Target, a glutaredoxin from Eubacteriales: MEIILFEYPGCPYCRQAERIIKQLKEEHPEYQNIEITVIDEVEHPEIADQYQYYYTPCFFKDRTKLYEADPSWSEGEVKEKLNRMFQELAK

Starting nanobody, numbered sequentially: EVQLVESGGGLVQPGGSLRLSCAASGFTIDIYIMAWFRQAPGKEREGVSGIDTRDGNTYYADSVKGRFTISSDNAKNTVYLQMNSLRPEDTAVYYCARPKRYIFDLLNPEYMSYWGKGTLVTVSS

The target site comprised helical residues Pro12, Tyr13, Pro45, Ala48 and Asp49 and loop residues Tyr8, Cys11, Glu41, Val42, Tyr53, Tyr54, Tyr55, Thr56 and Pro71. All structures and binding outcomes were computed, and none came from experiment. Each variant was made from, and compared with, the best nanobody so far, termed the baseline.

The first variant changed tyrosine 32 to valine in CDR1 and lysine 100 to arginine in CDR3. Neither had assignable contacts, since the starting nanobody could not be placed reliably. The pair yielded a tighter predicted binder, which became the baseline. Val32 grazed target Tyr54, while Arg100 lay against target Pro45 and formed a salt bridge with Asp49. Arginine's flat, charged head may have suited both packing and ion pairing.

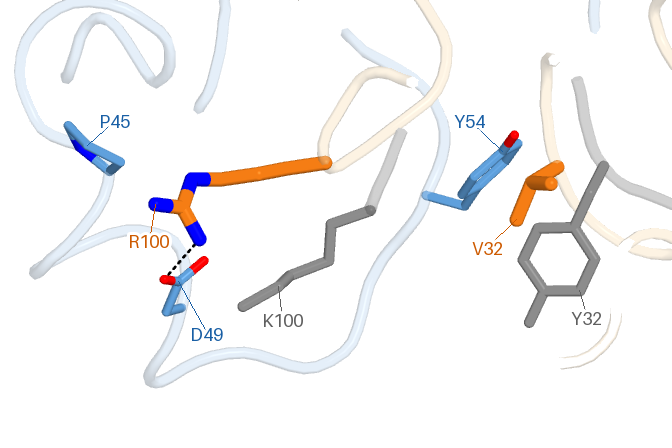
Lysine 100 to arginine and tyrosine 32 to valine near target Pro45, Asp49 and Tyr54, with old side chains gray, new ones orange and target residues blue. In every panel, a dashed line is a polar contact in that particular model; the description keeps to bonds found in a majority of the models.

Tyrosine 102 to methionine was combined with isoleucine 103 to leucine, both in CDR3. Tyr102 had packed against target Tyr54 and Tyr55, with a backbone-to-backbone hydrogen bond to Tyr54, and Ile103 had rested on target Tyr8. Following these replacements, the nanobody was predicted to bind less tightly. No dependable pose remained, perhaps because methionine could not substitute for a ring beside the tyrosines.

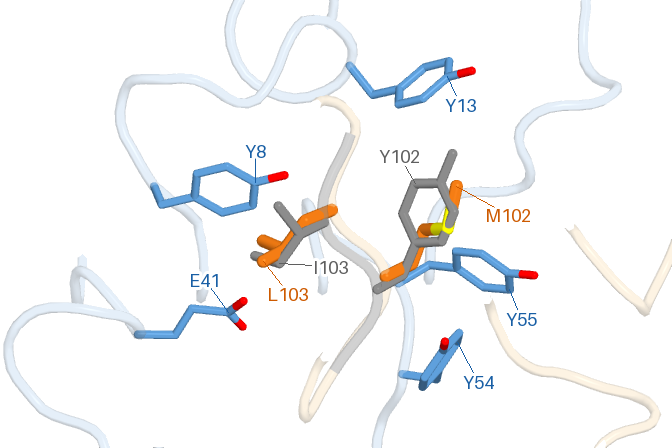
Tyrosine 102 to methionine and isoleucine 103 to leucine near target Tyr8, Tyr54 and Tyr55.

Arginine 101 to phenylalanine was paired with tyrosine 102 to leucine. Next to Tyr102 and its aromatic partners, Arg101 had formed salt bridges with target Glu41 and Asp49, packed against Ala48, Tyr53 and Tyr54, and hydrogen bonded to Tyr53. The computed verdict on binding was strongly unfavorable. The complex became uncertain, plausibly through loss of the positive charge, the ring at 102, or both.

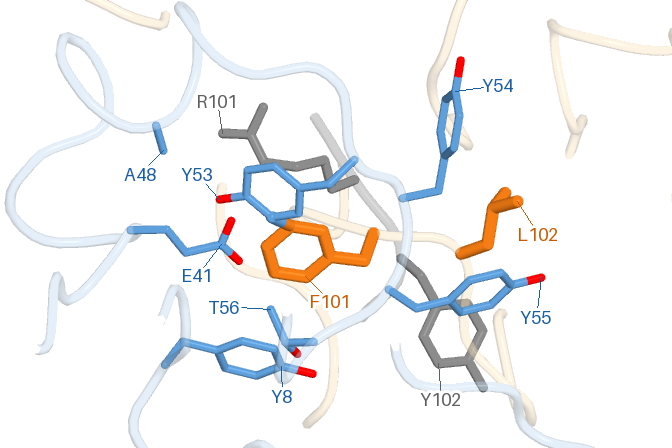
Arginine 101 to phenylalanine and tyrosine 102 to leucine near target Glu41, Tyr53, Tyr54 and Tyr55.

Another variant changed tyrosine 102 to histidine and phenylalanine 104 to tryptophan. Tyr102 had lain against target Tyr54 and Tyr55; Phe104 had touched target Pro12 and made a backbone hydrogen bond to Tyr8. The predicted effect was much stronger binding, and both replacements entered the baseline. His102 kept the packing but not the backbone bond to Tyr54. Trp104 kept its backbone bond, packed against target Tyr8, Cys11, Pro12, Tyr13, Tyr55 and Pro71, and hydrogen bonded to Thr56, including its backbone. Binder Tyr111 gained a bond to the target Gly10 backbone, while Arg101 lost its Tyr53 bond and its Glu41 salt bridge. The large indole, with its NH donor, probably filled the site better, although the replacements were not separated.

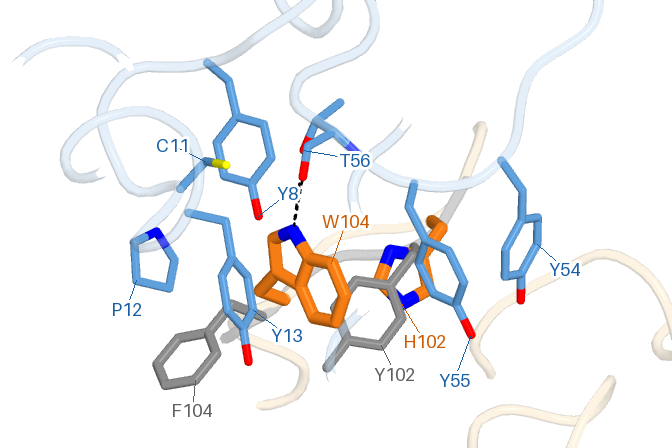
Phenylalanine 104 to tryptophan and tyrosine 102 to histidine near target Tyr8, Pro12, Tyr13, Tyr54, Tyr55 and Thr56.

Tryptophan 104 to leucine altered only the residue lying among target Tyr8, Pro12, Tyr13 and Tyr55. Predicted binding worsened sharply, and no reliable pose was found. Hydrophobicity alone was evidently insufficient, as leucine lacked both the breadth of the indole and its donor.

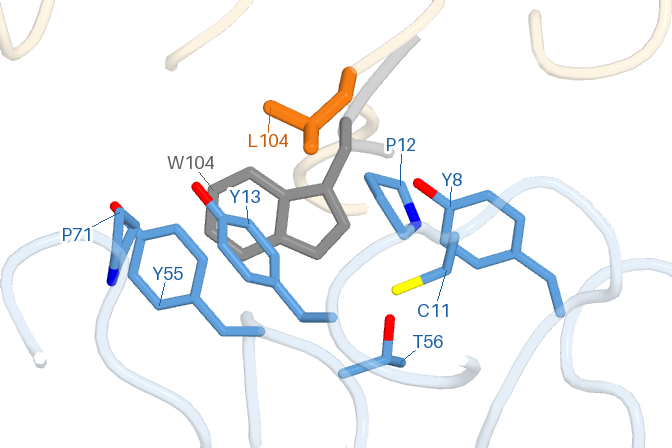
Tryptophan 104 to leucine near target Tyr8, Pro12, Tyr13, Tyr55 and Thr56.

Arginine 54 to leucine in CDR2 accompanied tyrosine 111 to phenylalanine in CDR3. Binder Arg54 had packed on target Tyr54; Tyr111 had touched target Tyr8 and Val42 and bonded to Gly10. Together they yielded a far looser binder in the model. Leu54 still met target Tyr54, but Phe111 retained only Tyr8. Removal of either the guanidinium or the hydroxyl could have been responsible.

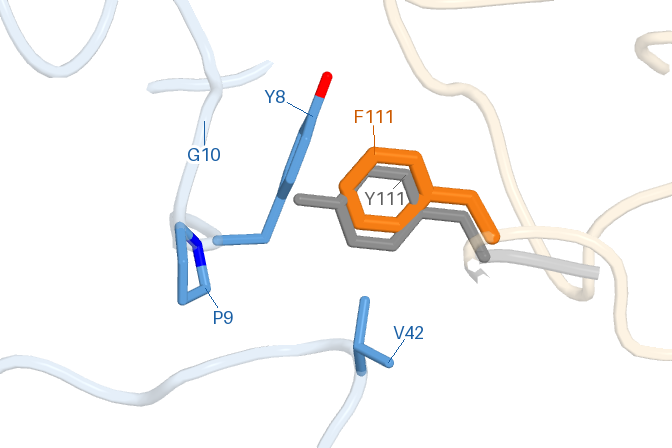
Tyrosine 111 to phenylalanine near target Tyr8, Gly10 and Val42.

Valine 32 to tyrosine was tested with isoleucine 103 to valine. Val32 had brushed target Tyr54, and Ile103 had packed on target Tyr8. The resulting nanobody was expected to bind about as tightly as the baseline, which was retained. Both new residues kept those contacts, though Tyr111 lost its bond to Gly10. That bond therefore seemed dispensable, and the tolerance for Tyr32 pointed to Arg100 as the likelier source of the first gain.

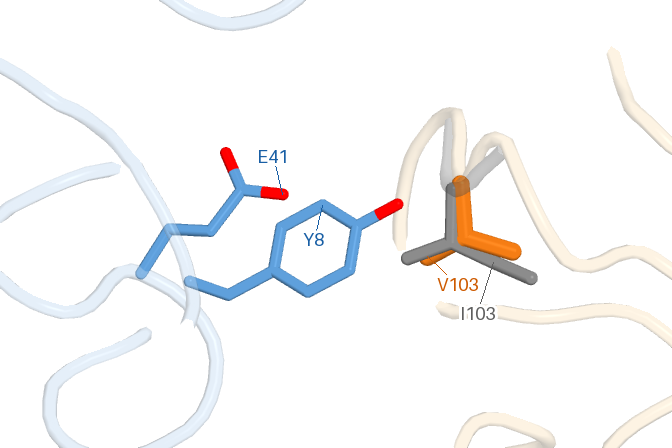
Isoleucine 103 to valine near target Tyr8 and Glu41.

Isoleucine 103 to tryptophan and tryptophan 104 to arginine changed neighbors that both contacted target Tyr8, with Trp104 also reaching Thr56. The predicted binding verdict was decidedly unfavorable, and the nanobody could not be placed with confidence. A charge at 104 may have suited the largely nonpolar surroundings poorly, and added bulk at 103 may have crowded the loop.

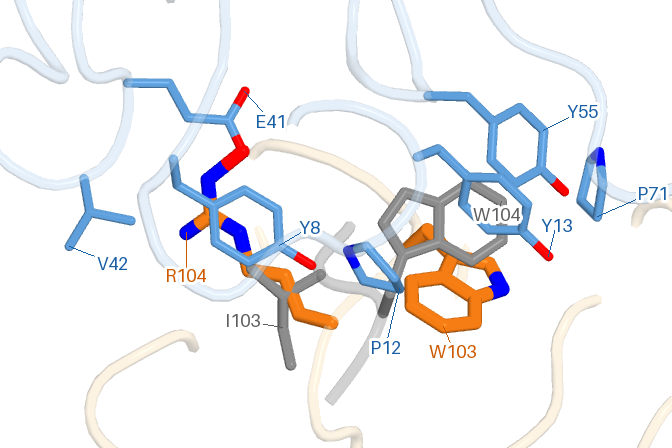
Tryptophan 104 to arginine and isoleucine 103 to tryptophan near target Tyr8, Pro12, Tyr13 and Tyr55.

Arginine 101 to lysine came with isoleucine 103 to asparagine. Arg101 had packed on target Glu41 and Ala48 and paired with Asp49, while Ile103 had covered Tyr8. The modelled effect was much weaker binding, without a credible pose. Charge was conserved, suggesting that arginine's shape, a nonpolar residue at 103, or both mattered.

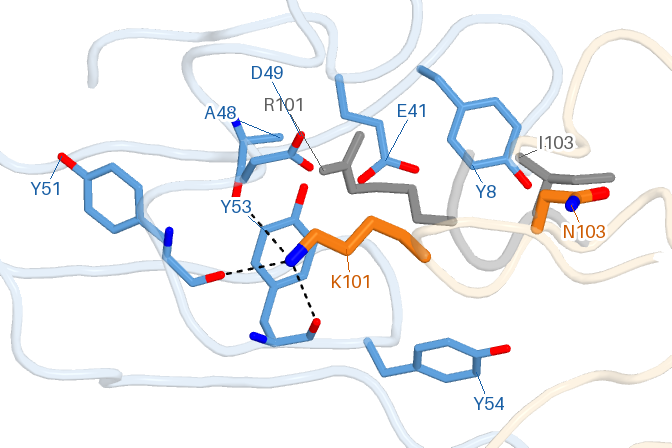
Arginine 101 to lysine and isoleucine 103 to asparagine near target Tyr8, Glu41, Ala48 and Asp49.

Tryptophan 104 to tyrosine and tyrosine 111 to serine replaced aromatics that shared target Tyr8 and also reached Pro12 and Val42, respectively. Computed binding worsened greatly, leaving the pose unresolved. Shrinking both side chains presumably removed too much packing around Tyr8.

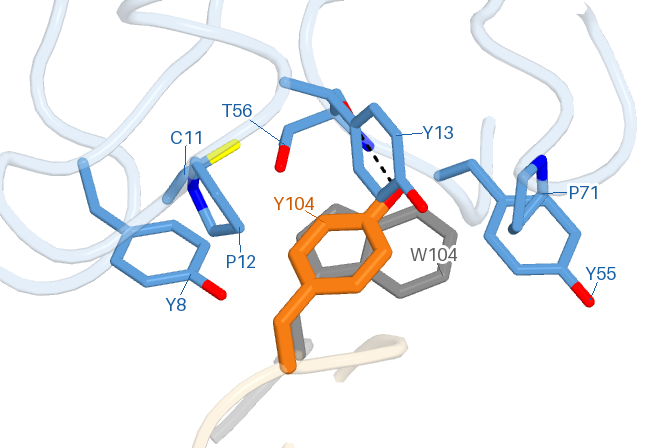
Tryptophan 104 to tyrosine near target Tyr8, Pro12, Tyr13 and Thr56.

Tryptophan 104 to tyrosine was also combined with histidine 102 to tyrosine. Both original residues had touched target Tyr55, with His102 also against Tyr54. This combination yielded a looser predicted binder. Tyr102 regained the backbone bond to Tyr54, and Arg101 its Glu41 salt bridge. Tyr104 kept Cys11, Pro12, Tyr13 and the bonds to Tyr8 and the Thr56 backbone, but lost packing on Tyr8, Tyr55 and Pro71. The recovered polar contacts apparently did not offset the smaller ring.

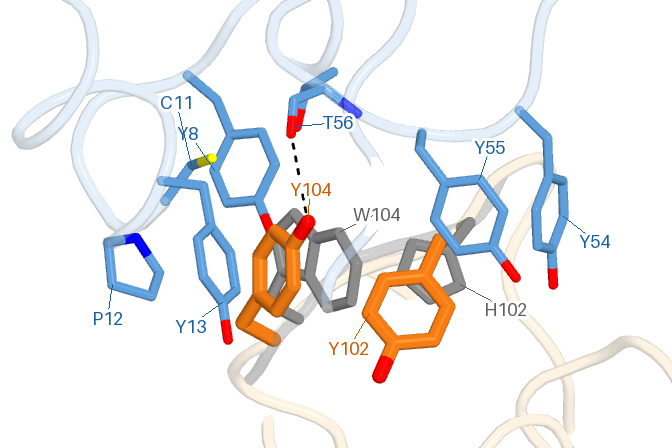
Tryptophan 104 to tyrosine and histidine 102 to tyrosine near target Pro12, Tyr13, Tyr54, Tyr55 and Thr56.

Arginine 54 to threonine was paired with arginine 100 to lysine. The former arginine had contacted target Tyr54, the latter Pro45 and Asp49. Following these replacements, the nanobody was predicted to bind far less tightly. Thr54 made no persistent contact, Lys100 kept the salt bridge but left Pro45, and Trp104 lost one of its bonds to Thr56. Reduced packing at either replaced position was a plausible cause.

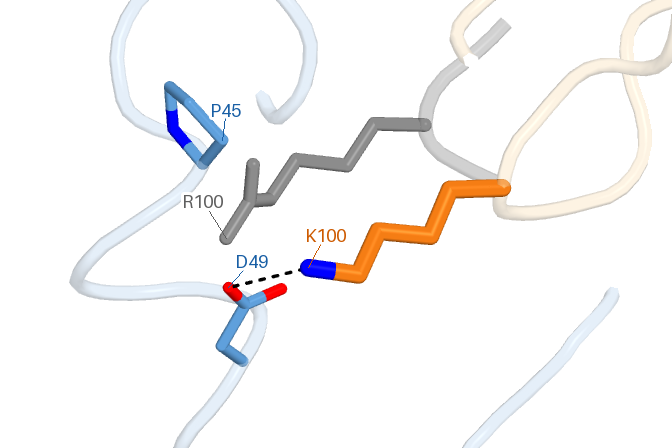
Arginine 100 to lysine near target Pro45 and Asp49.

Aspartate 55 to valine in CDR2 accompanied tryptophan 104 to threonine. Binder Asp55 had only skimmed target Tyr55, whereas Trp104 had spanned Tyr8 to Pro71. The computed verdict was again heavily unfavorable to binding, with no trustworthy pose. Given the result with Leu104, losing the indole was probably explanation enough.

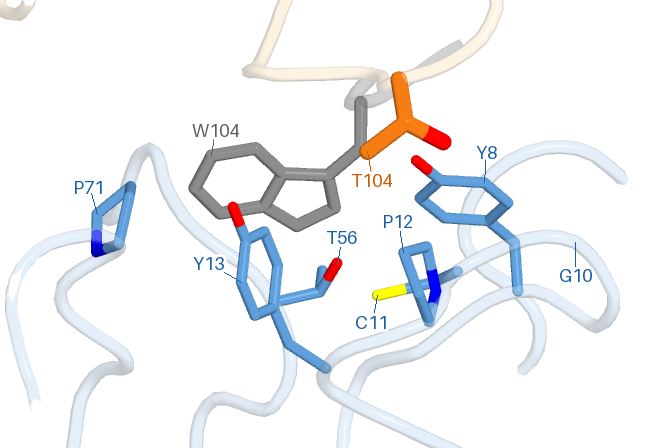
Tryptophan 104 to threonine near target Tyr8, Pro12, Tyr13, Thr56 and Pro71.

Arginine 100 to lysine was next joined by aspartate 105 to tyrosine in CDR3. Arg100 had engaged target Pro45 and Asp49, and Asp105 had lightly touched Tyr8. The expected effect was much weaker binding. Tyr105 reached target Pro12, but Lys100 again kept only the salt bridge, and binder Arg54 left target Tyr54. This fitted a preference for arginine at 100 without isolating it.

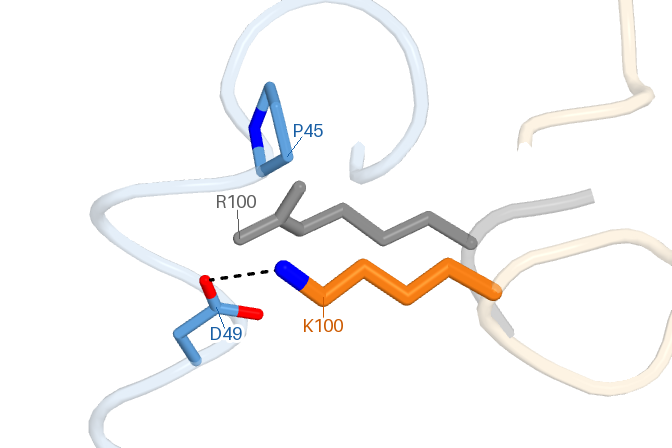
Arginine 100 to lysine near target Pro45 and Asp49.

Isoleucine 33 to proline changed a CDR1 residue that had made no lasting target contact. Predicted binding improved, and the variant became the baseline. Pro33 only grazed target Tyr54, too little to explain the gain; its ring may instead have restrained the loop in a useful shape.

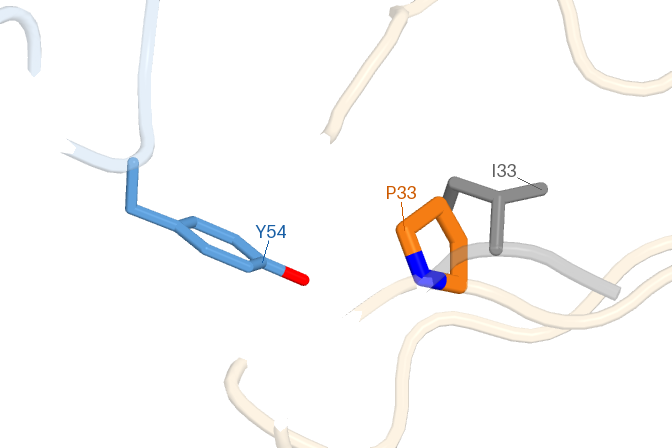
Isoleucine 33 to proline near target Tyr54.

Asparagine 57 to aspartate in CDR2 was combined with aspartate 105 to glutamate. The original residues had made marginal contact with target Pro71 and Tyr8, respectively. The pair yielded a looser binder in the prediction. Glu105 hydrogen bonded to Tyr8, while Asp57 had no stable contact. These changes did not clearly explain the decline, although extra negative charge may have been unwelcome on an acidic target.

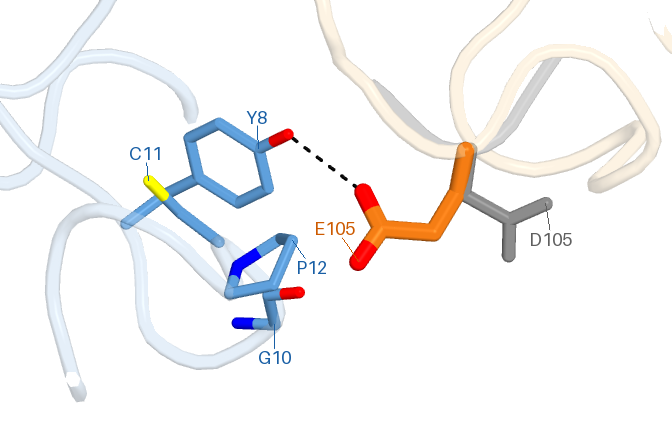
Aspartate 105 to glutamate near target Tyr8, Gly10, Cys11 and Pro12.

The best design carried Val32, Pro33, Arg100, His102 and Trp104, had a confidently modelled interface, and was predicted to bind far better than the start: EVQLVESGGGLVQPGGSLRLSCAASGFTIDIVPMAWFRQAPGKEREGVSGIDTRDGNTYYADSVKGRFTISSDNAKNTVYLQMNSLRPEDTAVYYCARPRRHIWDLLNPEYMSYWGKGTLVTVSS

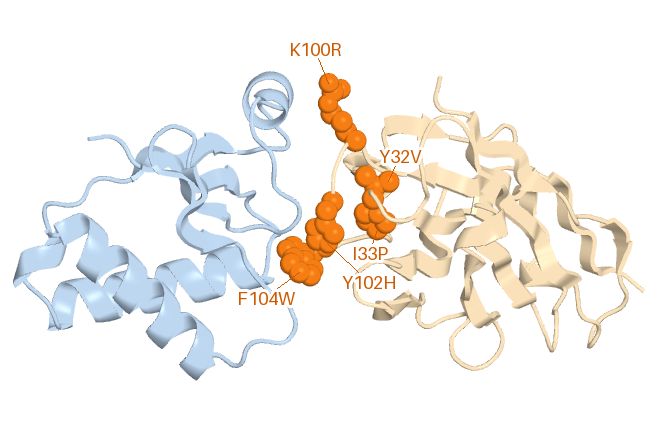
The final complex, with the target pale blue, the nanobody pale orange and side chains differing from the start as orange spheres.

Overall, the predictions favored an interface carried by CDR3, most clearly by tryptophan at 104, packed among target Tyr8, Cys11, Pro12, Tyr13, Tyr55 and Pro71 and bonded to Thr56. They favored arginines at 100 and 101 facing target Asp49, a ring such as histidine at 102 against Tyr54 and Tyr55, isoleucine or valine at 103 on Tyr8, and tyrosine at 111 against Tyr8 and Val42. In CDR2, binder Asp52 and Arg54 engaged target Tyr54, and binder Asp55 bonded to target Tyr55. In CDR1, proline was preferred at 33, while 32 appeared permissive. The predictions argued against smaller or charged residues at 104 and, less firmly because the replacements were paired, against lysine at 100 or 101, nonaromatic residues at 102, and removal of Arg54 or Tyr111. Extra polar contacts did not make up for lost packing.